The starting design is a 90-residue minibinder that sits against 50S ribosomal protein L7/L12 with three helices and a short sheet.

Target: MGKIIEGHFDGQNMIGPDGKTYPVPANYASKSKLIEGDTLKLTIATDGSFIYKQIGPIERKKLIARIELDNGQYVAVVGDNHYKVLYASVTYFKAQPGDEVTIVLPMSGEANWAAIEAVIGA

Starting binder: EDEFLEILEEYLEYDDNTREQFLQFYQQNRGRFTEQQFLQLLFEFMQQFFQNQDEDDEDFEYDEDDDTFIMSARATERMFRDFLRYLRRQ

In silico complex, binder last:
Amino acid sequence: MGKIIEGHFDGQNMIGPDGKTYPVPANYASKSKLIEGDTLKLTIATDGSFIYKQIGPIERKKLIARIELDNGQYVAVVGDNHYKVLYASVTYFKAQPGDEVTIVLPMSGEANWAAIEAVIGA
Amino acid sequence: EDEFLEILEEYLEYDDNTREQFLQFYQQNRGRFTEQQFLQLLFEFMQQFFQNQDEDDEDFEYDEDDDTFIMSARATERMFRDFLRYLRRQ
Repeated sequence: MGKIIEGHFDGQNMIGPDGKTYPVPANYASKSKLIEGDTLKLTIATDGSFIYKQIGPIERKKLIARIELDNGQYVAVVGDNHYKVLYASVTYFKAQPGDEVTIVLPMSGEANWAAIEAVIGA
Repeated sequence: EDEFLEILEEYLEYDDNTREQFLQFYQQNRGRFTEQQFLQLLFEFMQQFFQNQDEDDEDFEYDEDDDTFIMSARATERMFRDFLRYLRRQ
């Protein structure tokens, strides 16, 4: 069977029911386009393997943004709003500063992070 | 409360040998780092480990249709052994 930890994605990691932070592989978060509020499950199997699974996606909206590098942090810019993006997402999608991208955000509420869905005109 | 040790013991629940080595290291090195410094080092090391893997590495599997990511037991063992080695050099 194994140990199961369920939590919510905070833009980089999973916050468990105990309030503790559990790292989420950034390459996984990038490929699965995880956003703040998604429910995740970490299974620590009896053989020692780790299994991360998205089990509760929240509603999403898509926007067009420009990728910029701001003081060492990649961001997606939409008008006056700046959203942090994972470095792993930038490398996975091969985005560069100045590129336009489609980003994914929670449908409602505020977010500090966005997921990259695609580079436009790549 | 010691959050670092609690989290580490969860990750290593099924790897007694590695867990015991960490417990021994932690007891022998109390005072070198705060609990929060240990946690930060763990999280930073894990993220670097995740990012440094080749996409063709069979120790890592991504199932796009099921939004599932798997690290093999071999990979998890390597990650924590490398982390312990890293800590010993600090």

All structures and effects described here are computed, and none comes from experiment.

Binder helix 1 lies along target K3, K20 and Y22, and helix 3 covers the target stretch from T21 to P25. Binder strand 2 pairs with a target strand, using the backbones of F69 and M71 to hydrogen-bond to target Y52 and F50. Helix 4 rests on target D47 through F50. Edits always name binder residues, and each variant is built on the baseline, the best design up to that point.

The E10D+Y11L+I70T+T76V variant is predicted to associate with the target more readily than the starting design. The shorter D10 keeps its hydrogen bond to target Y22, gains a salt bridge with target K3 and no longer sits near the like charge of target D18. L11 touches target P23 as well as F50. These gains may outweigh T70's looser contact with target I51 and V76's lost hydrogen bond to target G48, though no edit is isolated. All four enter the baseline.

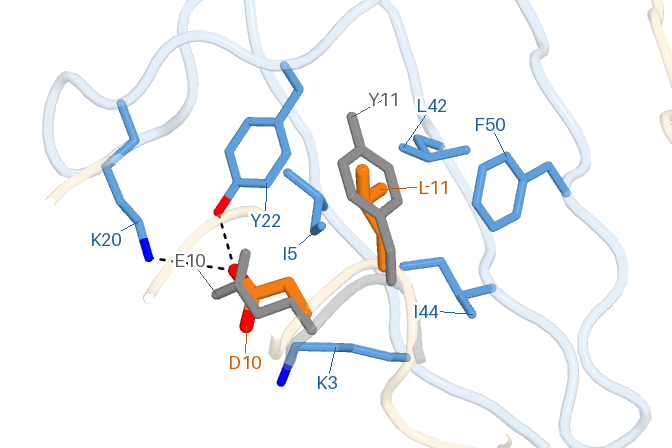
E10D and Y11L near target K3, Y22 and F50, with old side chains gray, new ones orange and target residues blue. Only one of the repeated predictions is pictured each time, with dashes for its possible hydrogen bonds; the text follows the consensus of the predictions, so the two can differ.

The complex with the A73I+V76L variant is predicted to bind less tightly than the baseline. Both edits enlarge helix 4 side chains, yet I73 loses the contact alanine made with target S49, and L76 reaches nothing new. Binder F80 also leaves target F50, which suggests that the added bulk props the helix away from the surface.

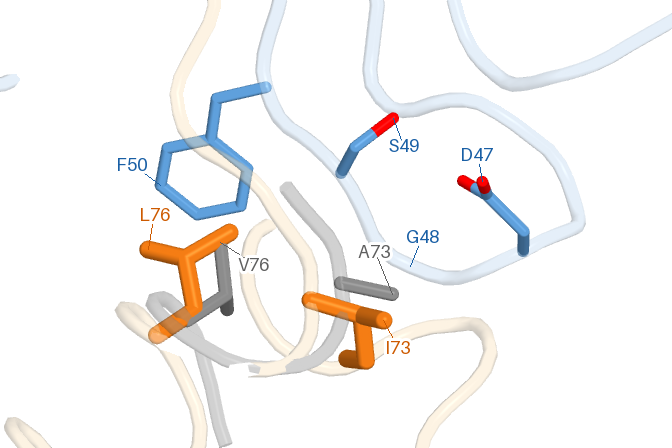
A73I and V76L beside target D47, G48, S49 and F50.

Following E3T+F69M, the modelled complex shows essentially unchanged binding, so the baseline stays. T3 only grazes target K20 and loses the hydrogen bond to the target T21 backbone. M69 gives up side-chain packing on target P25 and Y52 but keeps N27, Y28 and the strand pairing. A hydrophobic side chain without a ring appears to be tolerated here.

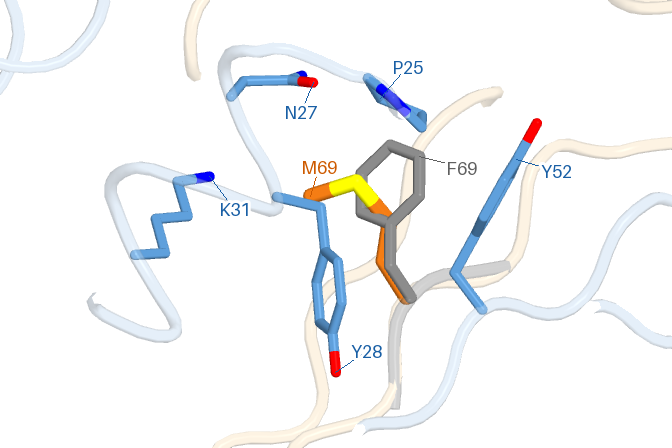
F69M among target P25, N27, Y28 and Y52.

The I7E+L11M+F50I+A73M variant is expected to associate less readily than the baseline. E7 trades packing on target K20 and Y22 for a hydrogen bond to the target T21 backbone, and binder E3 and D10 lose contacts nearby. M11 and I50 keep their predecessors' partners, while M73 loses target S49. Putting a charge in place of a packed isoleucine is one plausible cost.

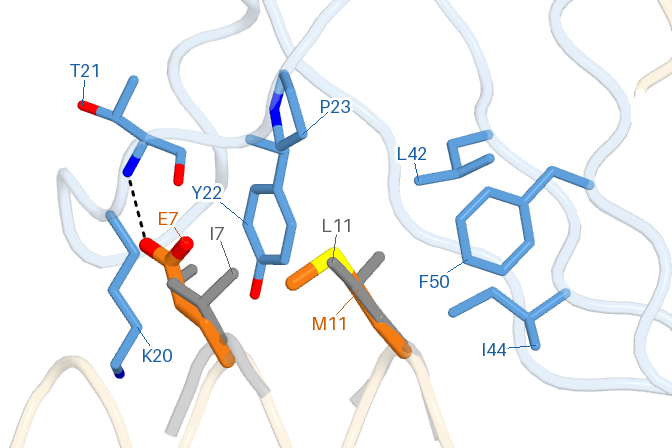
L11M and I7E near target K20, T21, Y22, P23 and F50.

The complex with E3Y+M46W+Q47V+Y62D is computed to bind far less tightly than the baseline. Y3, W46 and V47 have no lasting hold on the target. Valine cannot replace the glutamine's hydrogen bonds to the backbone of target V24 and A26, and D62 lacks the ring that lay on target Y28. With so much lost together, no single edit can be blamed.

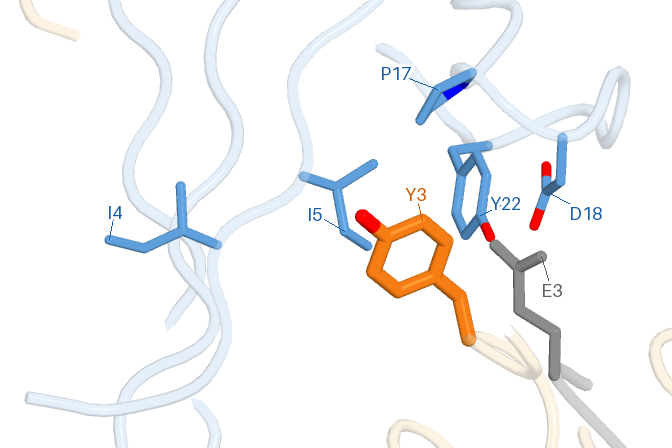
E3Y with target I4, I5, P17, D18 and Y22, the old binder superimposed on the new pose.

Following Y14W+F43Y+F50V+F80K, predicted binding is impaired. W14 abandons the target patch of G2, I44, A45 and T46 that tyrosine covered, and K80 leaves target F50. Y43 gains a hydrogen bond to the target T21 backbone but loses N13 and Y22, while V50 still meets target P25. The lost aromatic packing probably costs more than the new bond returns.

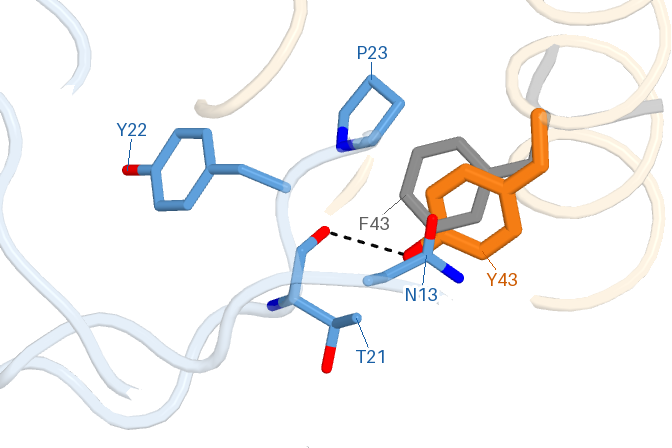
F43Y against target N13, T21, Y22 and P23.

The E13Q+Y14R+M46I+Y62M variant is predicted to associate far less readily than the baseline. Q13 touches target I44 but cannot form the salt bridge with target K3. R14 shifts to target T46 and G48, leaving most of the tyrosine's patch. I46 retains target P23, and M62 holds target Y28 but not K31. Removing an acid and adding a base near target K3 may compound the reduced packing.

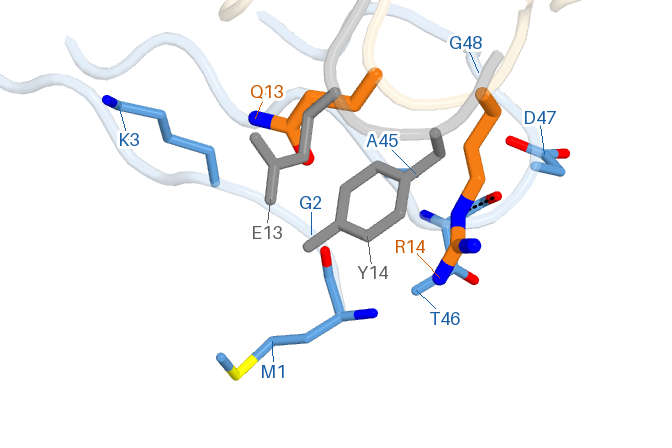
Y14R and E13Q near target G2, K3, T46 and G48.

The complex with D10Y+F50R is expected to bind far less tightly than the baseline, and it has no reliable modelled arrangement, so its contacts cannot be read. Chemically, tyrosine removes the charge that paired with target K3, and arginine puts a charge where phenylalanine lay on the nonpolar ring of target P25. Either could be disruptive.

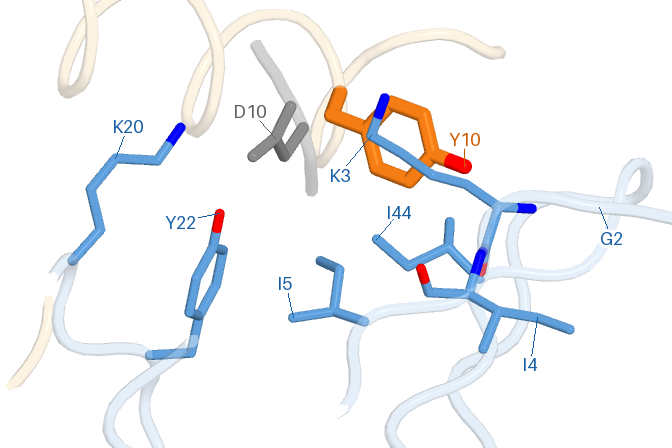
D10Y near target K3, K20 and Y22, the variant superimposed on the earlier design's pose.

Following L11I+F69N, computed binding is severely impaired, and the binder's placement is again uncertain. Asparagine is small and polar for a site lined by target P25, Y28 and Y52, where methionine was tolerated. Isoleucine branches close to the backbone and may fit less well than leucine against target P23 and F50. Both explanations remain inferences.

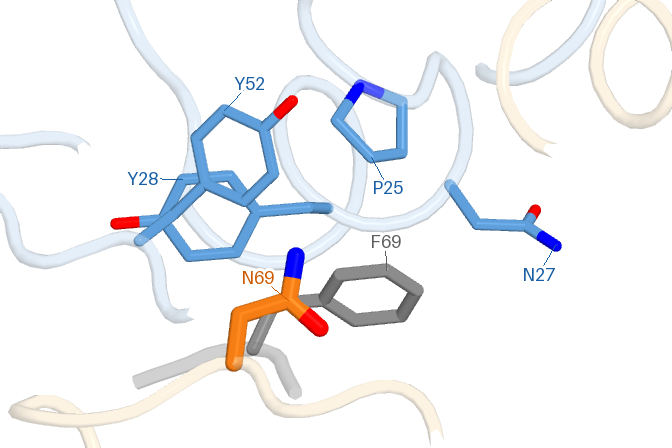
F69N with target P25, N27, Y28 and Y52.

The I7L+F69Y variant is predicted to associate about as readily as the baseline and is not carried forward. Y69 keeps all the phenylalanine's contacts and adds a hydrogen bond to target N27. L7 holds target Y22 but loses K20, and binder F80 slips off target F50. The extra bond brings no net gain in this combination.

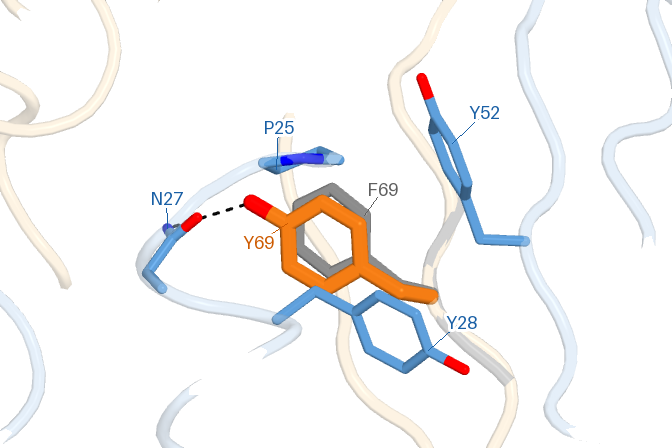
F69Y beside target P25, N27, Y28 and Y52.

The complex with F50L+A73G is predicted to bind more tightly than the baseline. L50 still packs on target P25, and binder M46 and Q47 now reach that proline too. G73 only brushes target D47, G48 and S49, and binder V76 loses S49. Leucine may let helix 3 settle closer, or glycine may relieve crowding at helix 4. Their shares are unknown, and both join the baseline.

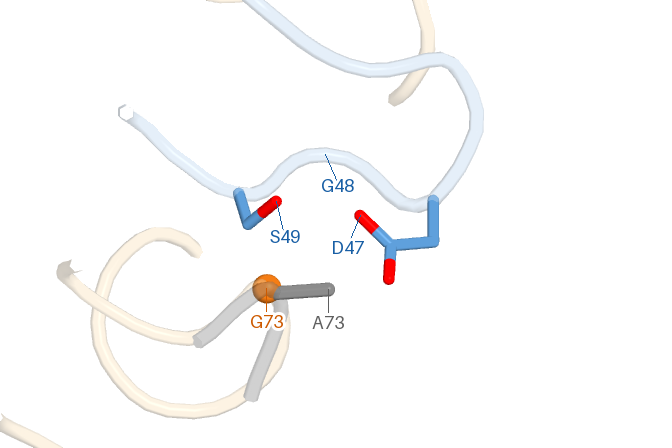
A73G opposite target D47, G48 and S49.

Following Q47K+D67E+T70D+G73S, predicted binding is severely impaired, with no dependable docked structure. In the baseline, Q47 hydrogen-bonds to the backbone of target V24 and A26, and D67 to target Y28 and S32. Changing their chemistry or reach could upset those bonds. Aspartate at 70 is also a poor strand former, but the cause is unresolved.

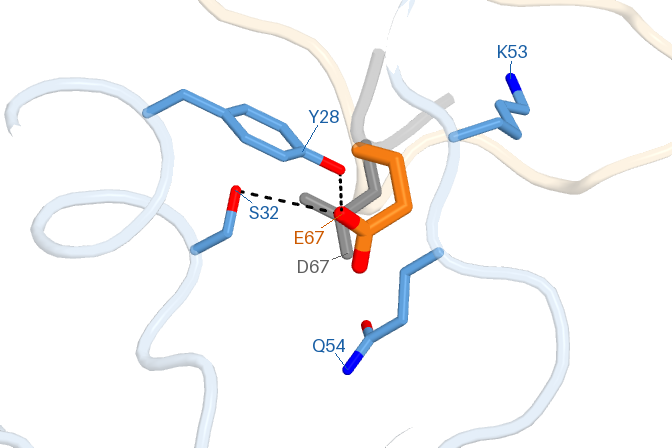
D67E near target Y28, S32, K53 and Q54.

The I7D+L11F+Y62W+M71Y variant is expected to associate far less readily than the baseline. Helix 1 loses much of its grip: D7 scarcely reaches target K20, F11 has no stable partner, and binder E3 and E6 stop packing on target K20. W62 loses target Y28, and Y71 keeps its backbone bond to target F50 without packing on it. The larger rings seem to fit these sites poorly.

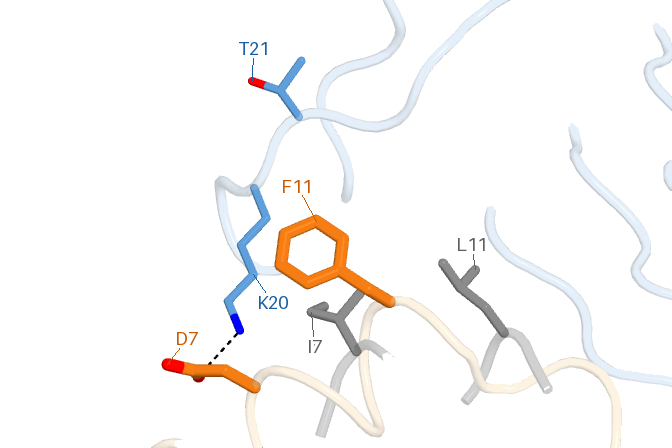
L11F and I7D with target K20 and T21, the old binder superimposed on the new pose.

The complex with I7S+Q47M+Y62W+G73Y is computed to bind less tightly than the baseline. S7 no longer packs on target Y22, and binder D10 loses a salt bridge with target K20. M47 forfeits the glutamine's hydrogen bonds. W62 bonds to target S32 but again leaves Y28, while Y73 rests on target G48. The new contacts apparently fail to compensate.

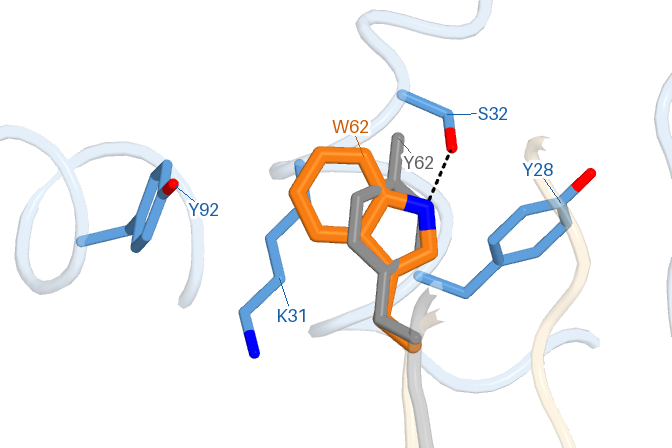
Y62W among target Y28, K31, S32 and Y92.

Following D10E+F43M+M46A+T68R, modelled binding is impaired. E10 keeps the salt bridge with target K3 but loses target K20 and I5, and it approaches the negative target D18, as in the starting design. M43 loses target N13, and A46 is too short to cover target P23 and P25. R68 adds packing on target I51. The result fits a preference for aspartate at 10 without isolating it.

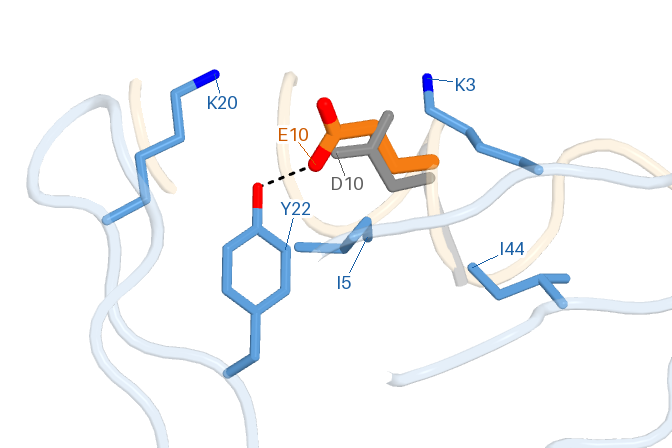
D10E near target K3, I5, K20 and Y22.

The L50R+E64P+D66E+T70S variant is predicted to associate far less readily than the baseline. R50 leaves target P25 and lies near the positive target K31, and binder M46 loses the proline as well. E66 preserves the bonds to target K53, S70 packs on target I51, and position 64 still has no lasting contact. Arginine is the likeliest cause, since both variants carrying it at 50 fare very poorly.

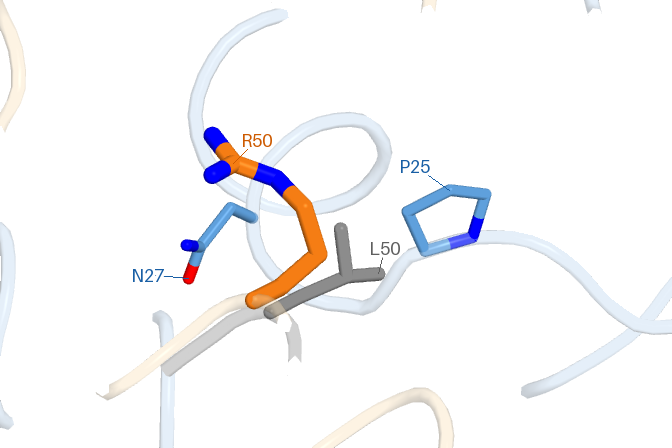
L50R beside target P25 and N27.

The best design overall carries E10D+Y11L+F50L+I70T+A73G+T76V. It is predicted to bind better than the start, and its interface is modelled with confidence.

Final binder: EDEFLEILEDLLEYDDNTREQFLQFYQQNRGRFTEQQFLQLLFEFMQQFLQNQDEDDEDFEYDEDDDTFTMSGRAVERMFRDFLRYLRRQ

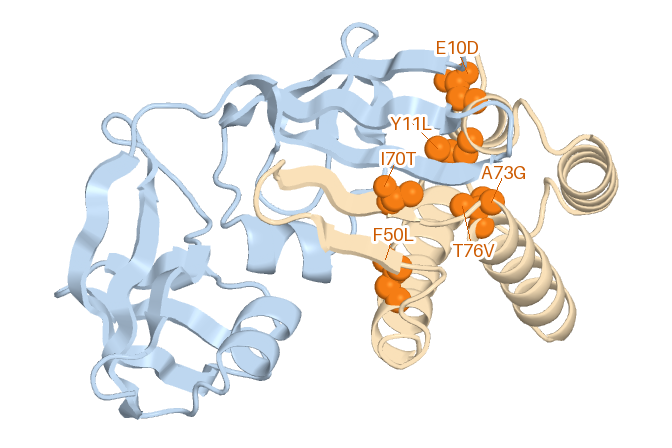
The whole final complex, with the target pale blue, the binder pale orange and side chains that differ from the start as orange spheres.

The predictions favor a binder that keeps strand 2 paired with the target and covers the target stretch from Y22 to P25 with nonpolar side chains. That means isoleucine or leucine at 7, leucine at 11 and 50, phenylalanine at 43 and methionine at 46. Position 69 accepts phenylalanine, tyrosine or methionine against target Y28, and M71, V76 and F80 gather on target F50. Around this core, the models favor a short acid at 10 between target K3 and K20, glutamine at 47 for the target backbone, D66 for target K53, and tyrosines at 14 and 62.

They disfavor arginine at 50, polar residues at 7, asparagine at 69, bulk at 73, and tryptophan at 14, 46 or 62. Every variant combines several edits, so each preference is an inference that a single edit would test more cleanly.